# Heavy- and Light-Chain Substitutions in an Antibody Fv against a DUF3343 Domain-Containing Protein

The target is a DUF3343 domain-containing protein from Heliomicrobium; the binder is an antibody Fv.

Target sequence: MITFLSPQEAMAAEDRLKAETICCLVVPTPRELGEGCGLSIRIFPGDVERCRGVLGKGSIKARFYAWNGQTAHWREIFGEKPLHLLPGREKC

Starting design, heavy and light chains: VH: EVQLVESGPGLVQPSQSLSITCTVSGFSLSDYPVHWVRQSPGKGLEWLGVILSEGFTFYNAAFISRLSITKDNSKSQVFFKMNSLQPNDTAVYYCDRPSRGGMYIEYWGQGTLVTVSA VL: DVLMTQSPLSLPVSLGDQASISCRSSQTLLLSGGSSALEWYLQKPGQSPKLLIYKASNRAYGVPDRFSGSGSGTDFTLKISRVEAEDLGVYYCFQTFQLPLTFGGGTKLEIK

The predicted pose of the binder on its target:
């Protein structure tokens, strides 16, 4: 899961990821990860580093989260505990 | 050319439902969100909601209890339904296309006037 | 919700004058890339709104260079260097930083 400061940045991120042929889905931000209404992007676990590189080149600040099935919580990655497998794959 | 055309009932009785069809051309509903905005003398321009290209919807909290936005990509149509109309819902209703990769509105429909009788 | 406050509500001008319209947001609209999520629209009488400025300072396609947007964060200005008759109508600011998206109350540009 990728979260953003603004829905405007989420839409810009989706456009960039799709231009790189990365499978992604814009979804409502889970309440655990955000205040009020927001837009986030679901990605496959194998694409995390690639997405980070693409969004970094676009100067889009984003936070990356992995789903922990044992705790039933999202955990921020790239500054926290080791990555767990993300939720299941969506259609592309 | 990008076009959006709203088609609505014109006149609605109090407490009845409003249905508006937005027909789009020059772009695909699988590639762009569609926003809905209304304009009234009392409240000016109000953003009502959006349907994303993947089908997720977000509604303004003031309308969420009575608003439904759906679409049919194959028909290039977006459907707006609002329940329990009152006289202060009298407005021009717009369907709008945002910029690519953004949220700001780039193209507006011509608008359709909906009058709720007093 | 982000409150958008425009001033003045009405701006009478003579043709050829400079016009300046203010828009303020109740919270920052500053994006991580350094731009602000603020737009300006013009609605001419009997027409739908049309995009003039996006991300505070970028002119939309076909918008004359007498229109300029400035500001960042919470305080924004639209300037028209030489008002022409075709510039008359109501100007709206619009924020795209946070849902629900919200408009300013409008500023009517009219002839003295």
């Amino acid at each position: 899961m990728i979260t953003f400061l603004s829905p405007q940045e989420a839409m810009a991120a989706e456009d960039r990821l799709k231009a790189e042929t990365i499978c992604c889905l814009v979804v409502p931000t889970p309440r655990e990860l955000g205040e009020g209404c927001g837009l986030s992007i679901r990605i496959f676990p194998g694409d995390v580093e690639r997405c980070r590189g693409v969004l970094g080149k676009g100067s889009i600040k984003a936070r990356f989260y992995a789903w922990n099935g044992q705790t039933a919580h999202w955990r921020e990655i790239f500054g926290e505990k080791p990555l767990h497998l993300l939720p299941g794959r969506e259609k592309c | 050319e990008v076009q959006l055309v709203e088609s609505g009932p014109g006149l609605v009785q109090p407490s009845q439902s409003l249905s508006i069809t937005c027909t789009v051309s020059g772009f695909s509903l699988s590639d762009y969100p569609v926003h809905w905005v209304r304009q009234s003398p009392g409240k000016g321009l109000e953003w009502l909601g959006v349907i994303l290209s993947e089908g997720f919807t977000f509604y303004n909290a003031a309308f969420i209890s009575r608003l439904s936005i759906t679409k049919d990509n194959s028909k290039s149509q977006v459907f707006f339904k609002m329940n329990s109309l009152q006289p202060n819902d009298t407005a021009v209703y717009y369907c709008d296309r945002p910029s690519r990769g953004g949220m700001y509105i780039e193209y507006w429909g011509q608008g359709t006037l909906v009058t709720v009788s007093a | 919700d982000v409150l958008m406050t425009q001033s003045p509500l009405s701006l009478p001008v003579s043709l050829g004058d400079q016009a300046s319209i203010s828009c303020r947001s109740s919270q920052t609209l500053l994006l991580s890339g350094g731009s602000s999520a603020l737009e300006w629209y013009l609605q001419k009488p009997g027409q739908s709104p049309k995009l003039l400025i996006y991300k505070a300072s970028n002119r939309a396609y076909g918008v004359p260079d007498r229109f300029s947007g400035s500001g960042s964060g919470t305080d924004f200005t639209l300037k028209i260097s030489r008002v022409e008759a075709e510039d008359l109508g109501v100007y709206y600011c619009f924020q795209t930083f946070q849902l629900p998206l919200t408009f300013g109350g409008g500023t009517k540009l009219e002839i003295k």

Residues are numbered sequentially along each chain as shown, not by an antibody numbering scheme. Every structure and every binding result here is computed by a model; none has been measured.

The site combines a helical stretch of the target (Pro7, Gln8, Glu9, Met11, Ala12, Asp15), a strand region (Leu25, Val26, Val27, Pro28, Leu39) and nearby loops (Leu5, Ser6, Cys37, Gly38, Ser59, Ile60, Lys61). In the starting design, heavy Leu52, Phe56 and Phe58 cover the strands, while heavy Pro33 and Met103 reach target Met11. Heavy Arg100 forms a salt bridge with target Asp15, and the backbone of heavy Gly101 hydrogen-bonds to that of target Ala12. Light Leu31, Ser32, Phe97 and Leu99 contact the region from Leu5 to Glu9, and Ser32 also contacts target Lys61. The starting design is the first current lead.

## Round 1: light Leu31Asn

Light Leu31Asn is predicted to be strongly destabilizing for binding, so the current lead is unchanged. Light Leu31, in CDR-L1, rests against target Gln8 and Glu9. With asparagine there, the model finds no dependable placement of the binder. As the only substitution, it carries the whole effect; a likely reason is that a polar side chain replaces leucine's hydrophobic contact.

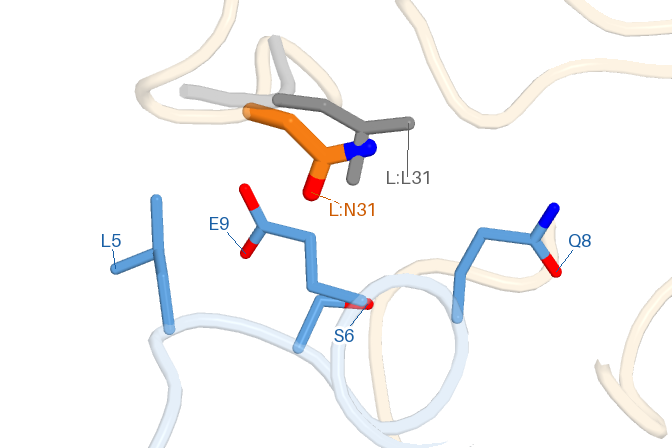
Light Leu31Asn laid onto the earlier design's pose, with the old side chain in gray, the new one in orange and target residues Leu5, Ser6, Gln8 and Glu9 in blue. Each close-up shows one of several predicted models, with close polar atoms joined by dashes; some don't hold up in repeat predictions, and the text doesn't count them.

## Round 2: heavy Phe56Val with light Leu30Ile, Thr96Ile and Leu99Gly

The predicted grip of this four-substitution variant on the target is much looser than before, and none of the changes is kept. Heavy Phe56 covers target Val26, Val27 and Pro28, and light Leu99 touches target Pro7. Light Leu30 and Thr96 make only marginal contact. The variant has no trustworthy modelled interface. Valine and glycine both offer less surface than the residues they replace, which may contribute, but the four effects cannot be separated.

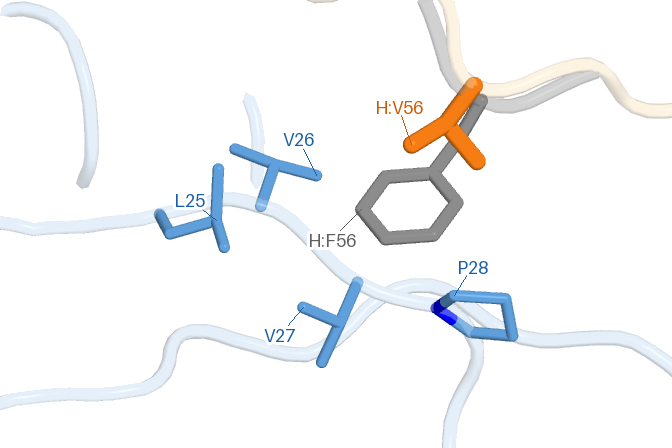
Heavy Phe56Val laid onto the earlier design's pose, near target residues Leu25, Val26, Val27 and Pro28.

## Round 3: heavy Pro33Gly and Phe58Val with light Ser32Ala and Phe97Leu

Benchmarked against the current lead, this variant is predicted to rank far lower for binding, and the lead stands. Heavy Pro33 contacts target Met11, and heavy Phe58 contacts Pro28 and Leu39. Light Phe97 meets target Leu5 and Ser6 and hydrogen-bonds to Ser6 through its backbone. The side chain of light Ser32 hydrogen-bonds to target Glu9 and to the backbone of Lys61. Alanine cannot make those side-chain bonds, a plausible part of the loss, though the model gives no reliable arrangement and no single change can be blamed.

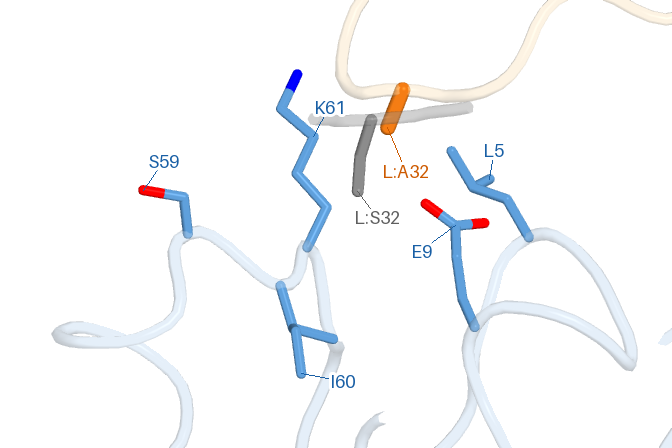
Light Ser32Ala, shown with target residues Leu5, Glu9, Ser59, Ile60 and Lys61.

## Round 4: heavy Pro33Met, Phe56Leu, Phe58Trp and Gly101Met

This heavy-chain variant is predicted to be a far weaker binder than the current lead, which is retained. The substitutions cover the contact with target Met11 (Pro33), the strand contacts (Phe56 and Phe58) and the backbone pairing with target Ala12 (Gly101). No believable interface emerges from the model. Three of the new side chains are larger than the old ones, so crowding is possible, but the combination does not show where.

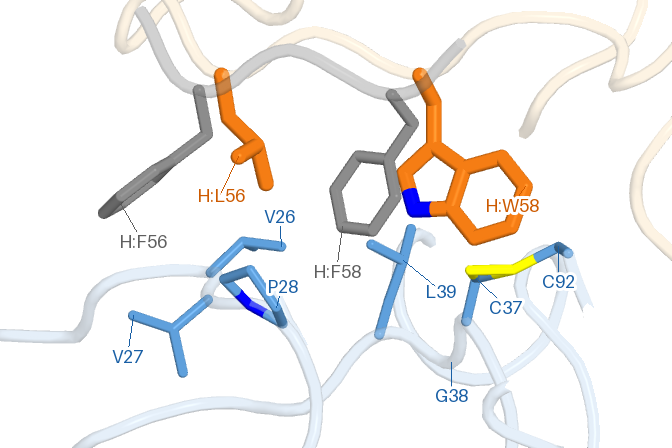
Heavy Phe56Leu and Phe58Trp, shown with target residues Val26, Val27, Pro28, Cys37, Gly38, Leu39 and Cys92.

## Round 5: heavy Leu52Glu

Heavy Leu52Glu is predicted to be strongly destabilizing for binding, and the current lead remains in place. Leu52, in CDR-H2, sits against target Val26. With glutamate, the modelled complex no longer has a well-defined interface. This substitution is tested alone, so the loss belongs to it. The probable cause is a negative charge placed where leucine had met a hydrophobic target residue.

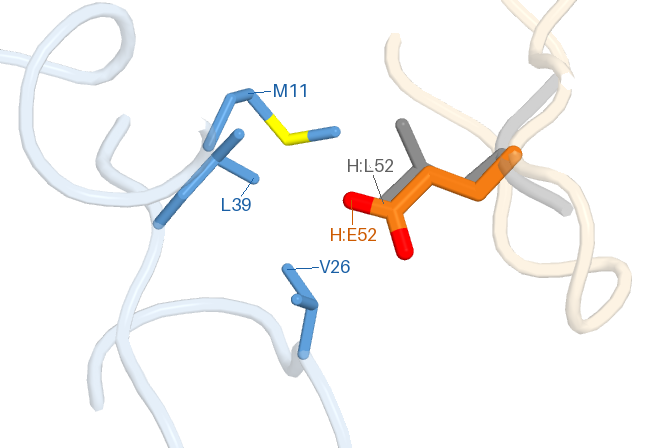
Heavy Leu52Glu laid onto the earlier design's pose, near target residues Met11, Val26 and Leu39.

## Round 6: heavy Pro33Ile, Glu54Leu, Arg100Lys and Met103Phe

The predicted grip of this variant on the target is tighter than before, and all four substitutions carry forward into a new lead. Ile33 keeps the contact with target Met11, and Lys100 keeps the salt bridge with Asp15. Phe103 still covers target Pro7, Gln8 and Met11, with its backbone hydrogen bond to Gln8 intact. At position 54, glutamate had bridged to target Lys18 but lay close to the like-charged Glu14; leucine gives up the bridge and keeps the contact with Leu25. Relief of that repulsion may help, although the four contributions are not isolated. Heavy Phe58 also gains contact with target Gly38.

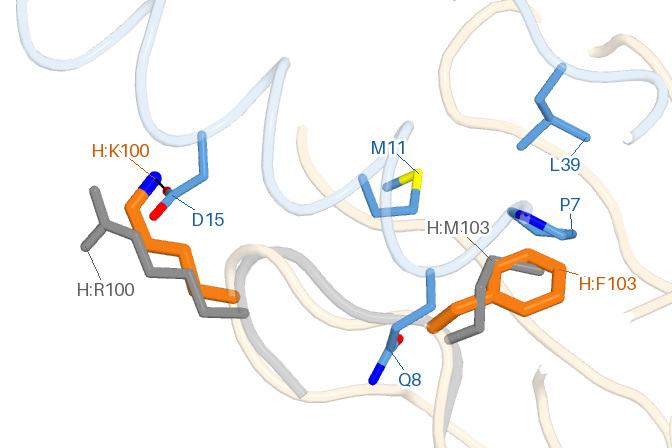
Heavy Met103Phe and Arg100Lys, shown with target residues Pro7, Gln8, Met11, Asp15 and Leu39.

## Round 7: heavy Leu52Tyr and Phe103Ile with light Thr96Ser and Phe97Asp

Benchmarked against the current lead, this variant is predicted to rank far lower for binding, and it is set aside. In the lead, heavy Leu52 now contacts target Leu39, heavy Phe103 spans Pro7, Gln8 and Met11, and light Phe97 meets Ser6. Light Thr96 contributes little. The model cannot place the altered binder with any assurance. Losing two aromatic side chains, one of them to a charged residue, probably costs contact, but the shares remain unknown.

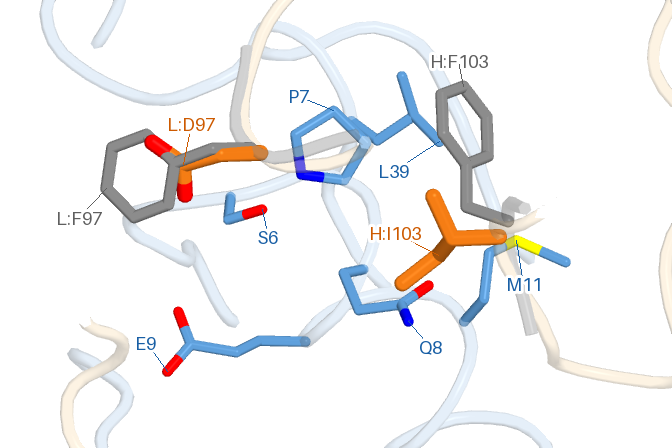
Heavy Phe103Ile and light Phe97Asp laid onto the earlier design's pose, near target residues Ser6, Pro7, Gln8, Glu9, Met11 and Leu39.

## Round 8: heavy Gly101Ser

Heavy Gly101Ser is predicted to make a far weaker binder than the current lead, which does not change. Gly101, in CDR-H3, pairs backbone to backbone with target Ala12. Adding serine's small side chain leaves the model without a settled binding arrangement. No other substitution is present, so the effect is isolated. It suggests that this position has little tolerance for a side chain.

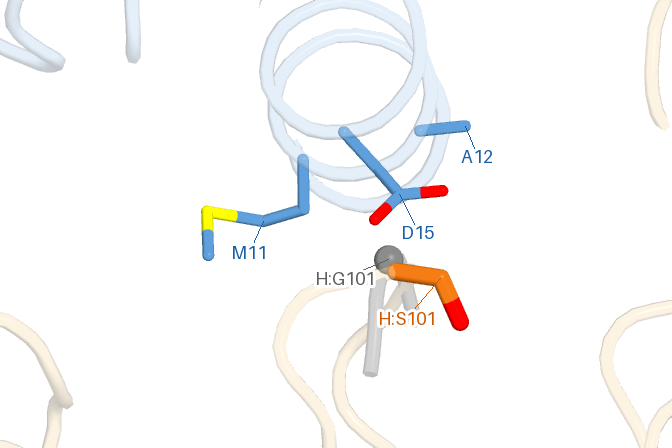
Heavy Gly101Ser, shown with target residues Met11, Ala12 and Asp15.

## Round 9: heavy Leu52Met and Leu54Ile with light Gly33Lys and Leu99Phe

This combination is predicted to be strongly destabilizing for binding, and the current lead is kept. Heavy Leu52 and Leu54 contact target Leu39 and Leu25, light Leu99 contacts Pro7, and light Gly33 shares a backbone-to-backbone hydrogen bond with Ser59. None of these contacts can be traced with confidence in the variant. The two heavy-chain changes are hydrophobic for hydrophobic, whereas Lys33 introduces a long, charged side chain. That makes Lys33 a suspect, not a proven cause.

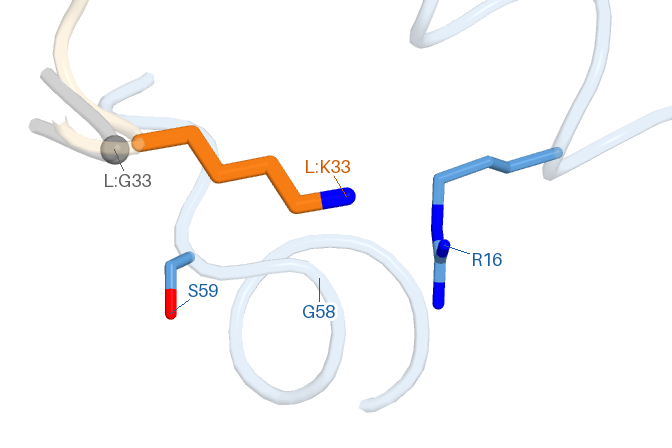
Light Gly33Lys, shown with target residues Arg16, Gly58 and Ser59.

## Round 10: light Gly33Asp

The predicted grip of the light Gly33Asp variant on the target is tighter than before, and Asp33 joins the current lead. The gain belongs to this substitution alone. Its contacts do not explain it: the backbone hydrogen bond between Gly33 and target Ser59 disappears, and Asp33 makes only slight contact with Gly58 and Ser59.

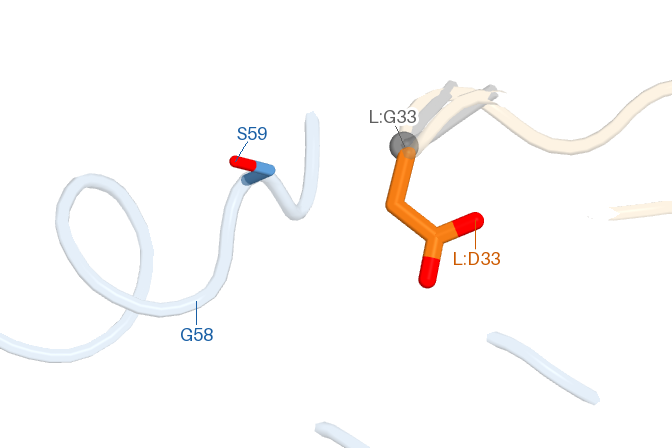
Light Gly33Asp, shown with target residues Gly58 and Ser59.

## Round 11: heavy Ile33Thr and Phe103Tyr with light Asp33Thr and Leu99Ile

Benchmarked against the current lead, this variant is predicted to rank far lower for binding, and none of its changes is adopted. Heavy Ile33 contacts target Met11, heavy Phe103 covers Pro7, Gln8 and Met11, and light Leu99 contacts Pro7. Light Asp33 only skims Gly58 and Ser59. The altered interface cannot be modelled reliably. Threonine and tyrosine each bring a hydroxyl to a largely hydrophobic patch, a possible penalty that this mixture cannot confirm.

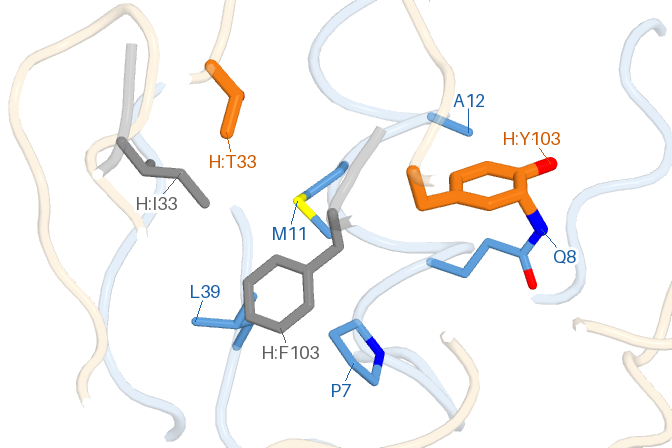
Heavy Phe103Tyr and Ile33Thr, shown with target residues Pro7, Gln8, Met11, Ala12 and Leu39.

## Round 12: heavy Ile33Leu with light Leu30Glu, Leu38Val and Thr96His

This variant is predicted to be a stronger binder than the current lead, and all four substitutions carry forward. Heavy Leu33 preserves the contact with target Met11. Light His96 exchanges Thr96's backbone hydrogen bond to Ser6 for side-chain contact with Gln8, perhaps aided by its larger size. Light positions 30 and 38 have no steady target contact before or after. Elsewhere, heavy Gly101 gains a backbone hydrogen bond to Gln8, heavy Phe103 reaches Leu39 and light Lys55 meets Gln8, while light Phe97 loses its backbone bond to Ser6. The gain cannot be assigned to any one substitution.

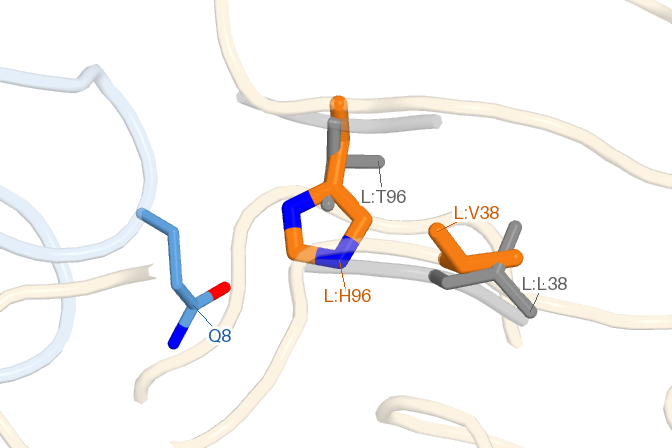
Light Thr96His and Leu38Val, shown with target residue Gln8.

## Round 13: heavy Phe56Leu and Gly102Tyr with light Ser32Gly and His96Thr

This variant is predicted to be plainly destabilizing for binding, so the current lead holds. Heavy Leu56 retains contact with target Val27 and Pro28, and Tyr102 gains contact with Gln8. Light Thr96 recovers the backbone hydrogen bond to Ser6 but gives up His96's contact with Gln8. Light Gly32 keeps only its backbone bond to Glu9. Without a side chain, it cannot make serine's bonds to Glu9 and to the backbones of Ser59 and Lys61, a likely contributor to the decline. Heavy Leu54 also loses Leu25, so the cause stays shared.

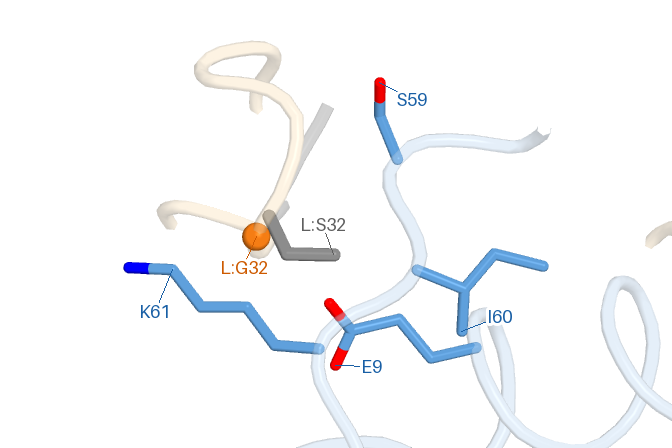
Light Ser32Gly, shown with target residues Glu9, Ser59, Ile60 and Lys61.

## Round 14: heavy Gly101Leu and Gly102Asn with light Asp33Asn and Phe97Trp

The predicted grip of this variant on the target is much looser than before, and the current lead is untouched. Heavy Gly101 makes backbone hydrogen bonds to target Gln8 and Ala12, and light Phe97 contacts Ser6. Heavy Gly102 and light Asp33 make only glancing contact. The model offers no secure interface for the combination. Leucine's bulk at position 101 is a reasonable suspect, but the other three changes could also matter.

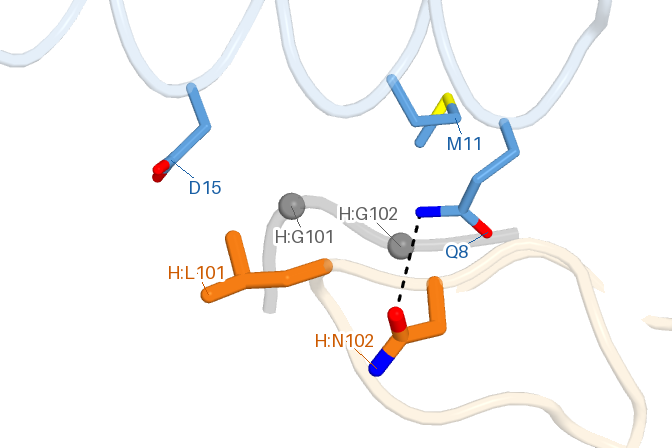
Heavy Gly101Leu and Gly102Asn, shown with target residues Gln8, Met11 and Asp15.

## Round 15: heavy Gly101Asn

Benchmarked against the current lead, heavy Gly101Asn is predicted to rank far lower for binding, and it is not carried forward. Here the interface can still be modelled. Asn101 keeps the backbone hydrogen bond to target Gln8 but loses the one to Ala12, and its side chain lies against Asp15. Heavy Lys100 no longer contacts Asp15 or forms its salt bridge there. Asparagine may therefore displace a favorable charge pairing, and the regained light Phe97 backbone bond to Ser6 does not compensate.

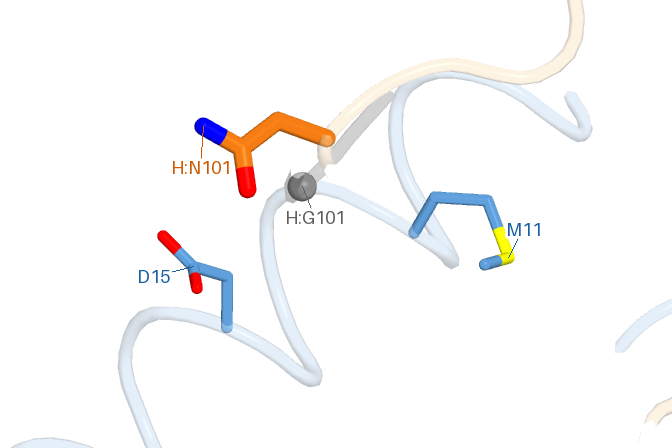
Heavy Gly101Asn, shown with target residues Met11 and Asp15.

## Final design and what this target wants

The overall best is the Round 12 design, predicted to bind far better than the start. It carries heavy Pro33Leu, Glu54Leu, Arg100Lys and Met103Phe, and light Leu30Glu, Gly33Asp, Leu38Val and Thr96His.

Final design, heavy and light chains: VH: EVQLVESGPGLVQPSQSLSITCTVSGFSLSDYLVHWVRQSPGKGLEWLGVILSLGFTFYNAAFISRLSITKDNSKSQVFFKMNSLQPNDTAVYYCDRPSKGGFYIEYWGQGTLVTVSA VL: DVLMTQSPLSLPVSLGDQASISCRSSQTLELSDGSSAVEWYLQKPGQSPKLLIYKASNRAYGVPDRFSGSGSGTDFTLKISRVEAEDLGVYYCFQHFQLPLTFGGGTKLEIK

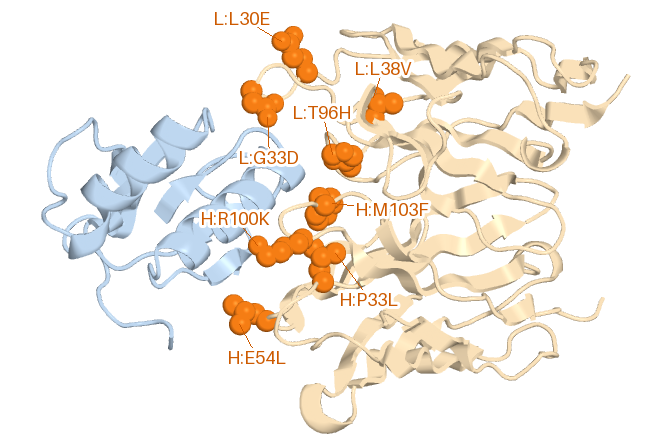
The whole final complex, with the target in pale blue, the binder in pale orange and side chains that differ from the start as orange spheres.

The predictions favor a hydrophobic heavy-chain surface over the target's strands and Met11. Leucine suits heavy positions 33, 52 and 54, and glutamate at 52 is clearly disfavored. Phenylalanine is the best-supported choice at 56, 58 and 103, although its alternatives were tried only in combinations.

Heavy position 101 favors glycine: serine and asparagine each fail alone in the model, and leucine and methionine appear only in losing combinations. Beside it, a positive charge at 100 suits target Asp15.

On the light chain, leucine at 31 is favored over asparagine. Serine at 32 is worth keeping for its side-chain hydrogen bonds, while phenylalanine at 97 and leucine at 99 are best left alone; evidence at these three positions comes from combined changes. Aspartate at 33 has direct support as a replacement for glycine, though its contacts do not say why. Histidine at 96 is promising but not isolated, and the benefit of the changes at 30 and 38 remains uncertain.

The main things to avoid are charge against the hydrophobic strands, side chains at heavy 101, and loss of the Asp15 salt bridge. Retaining individual contacts is not enough, since Round 13 keeps several and still declines.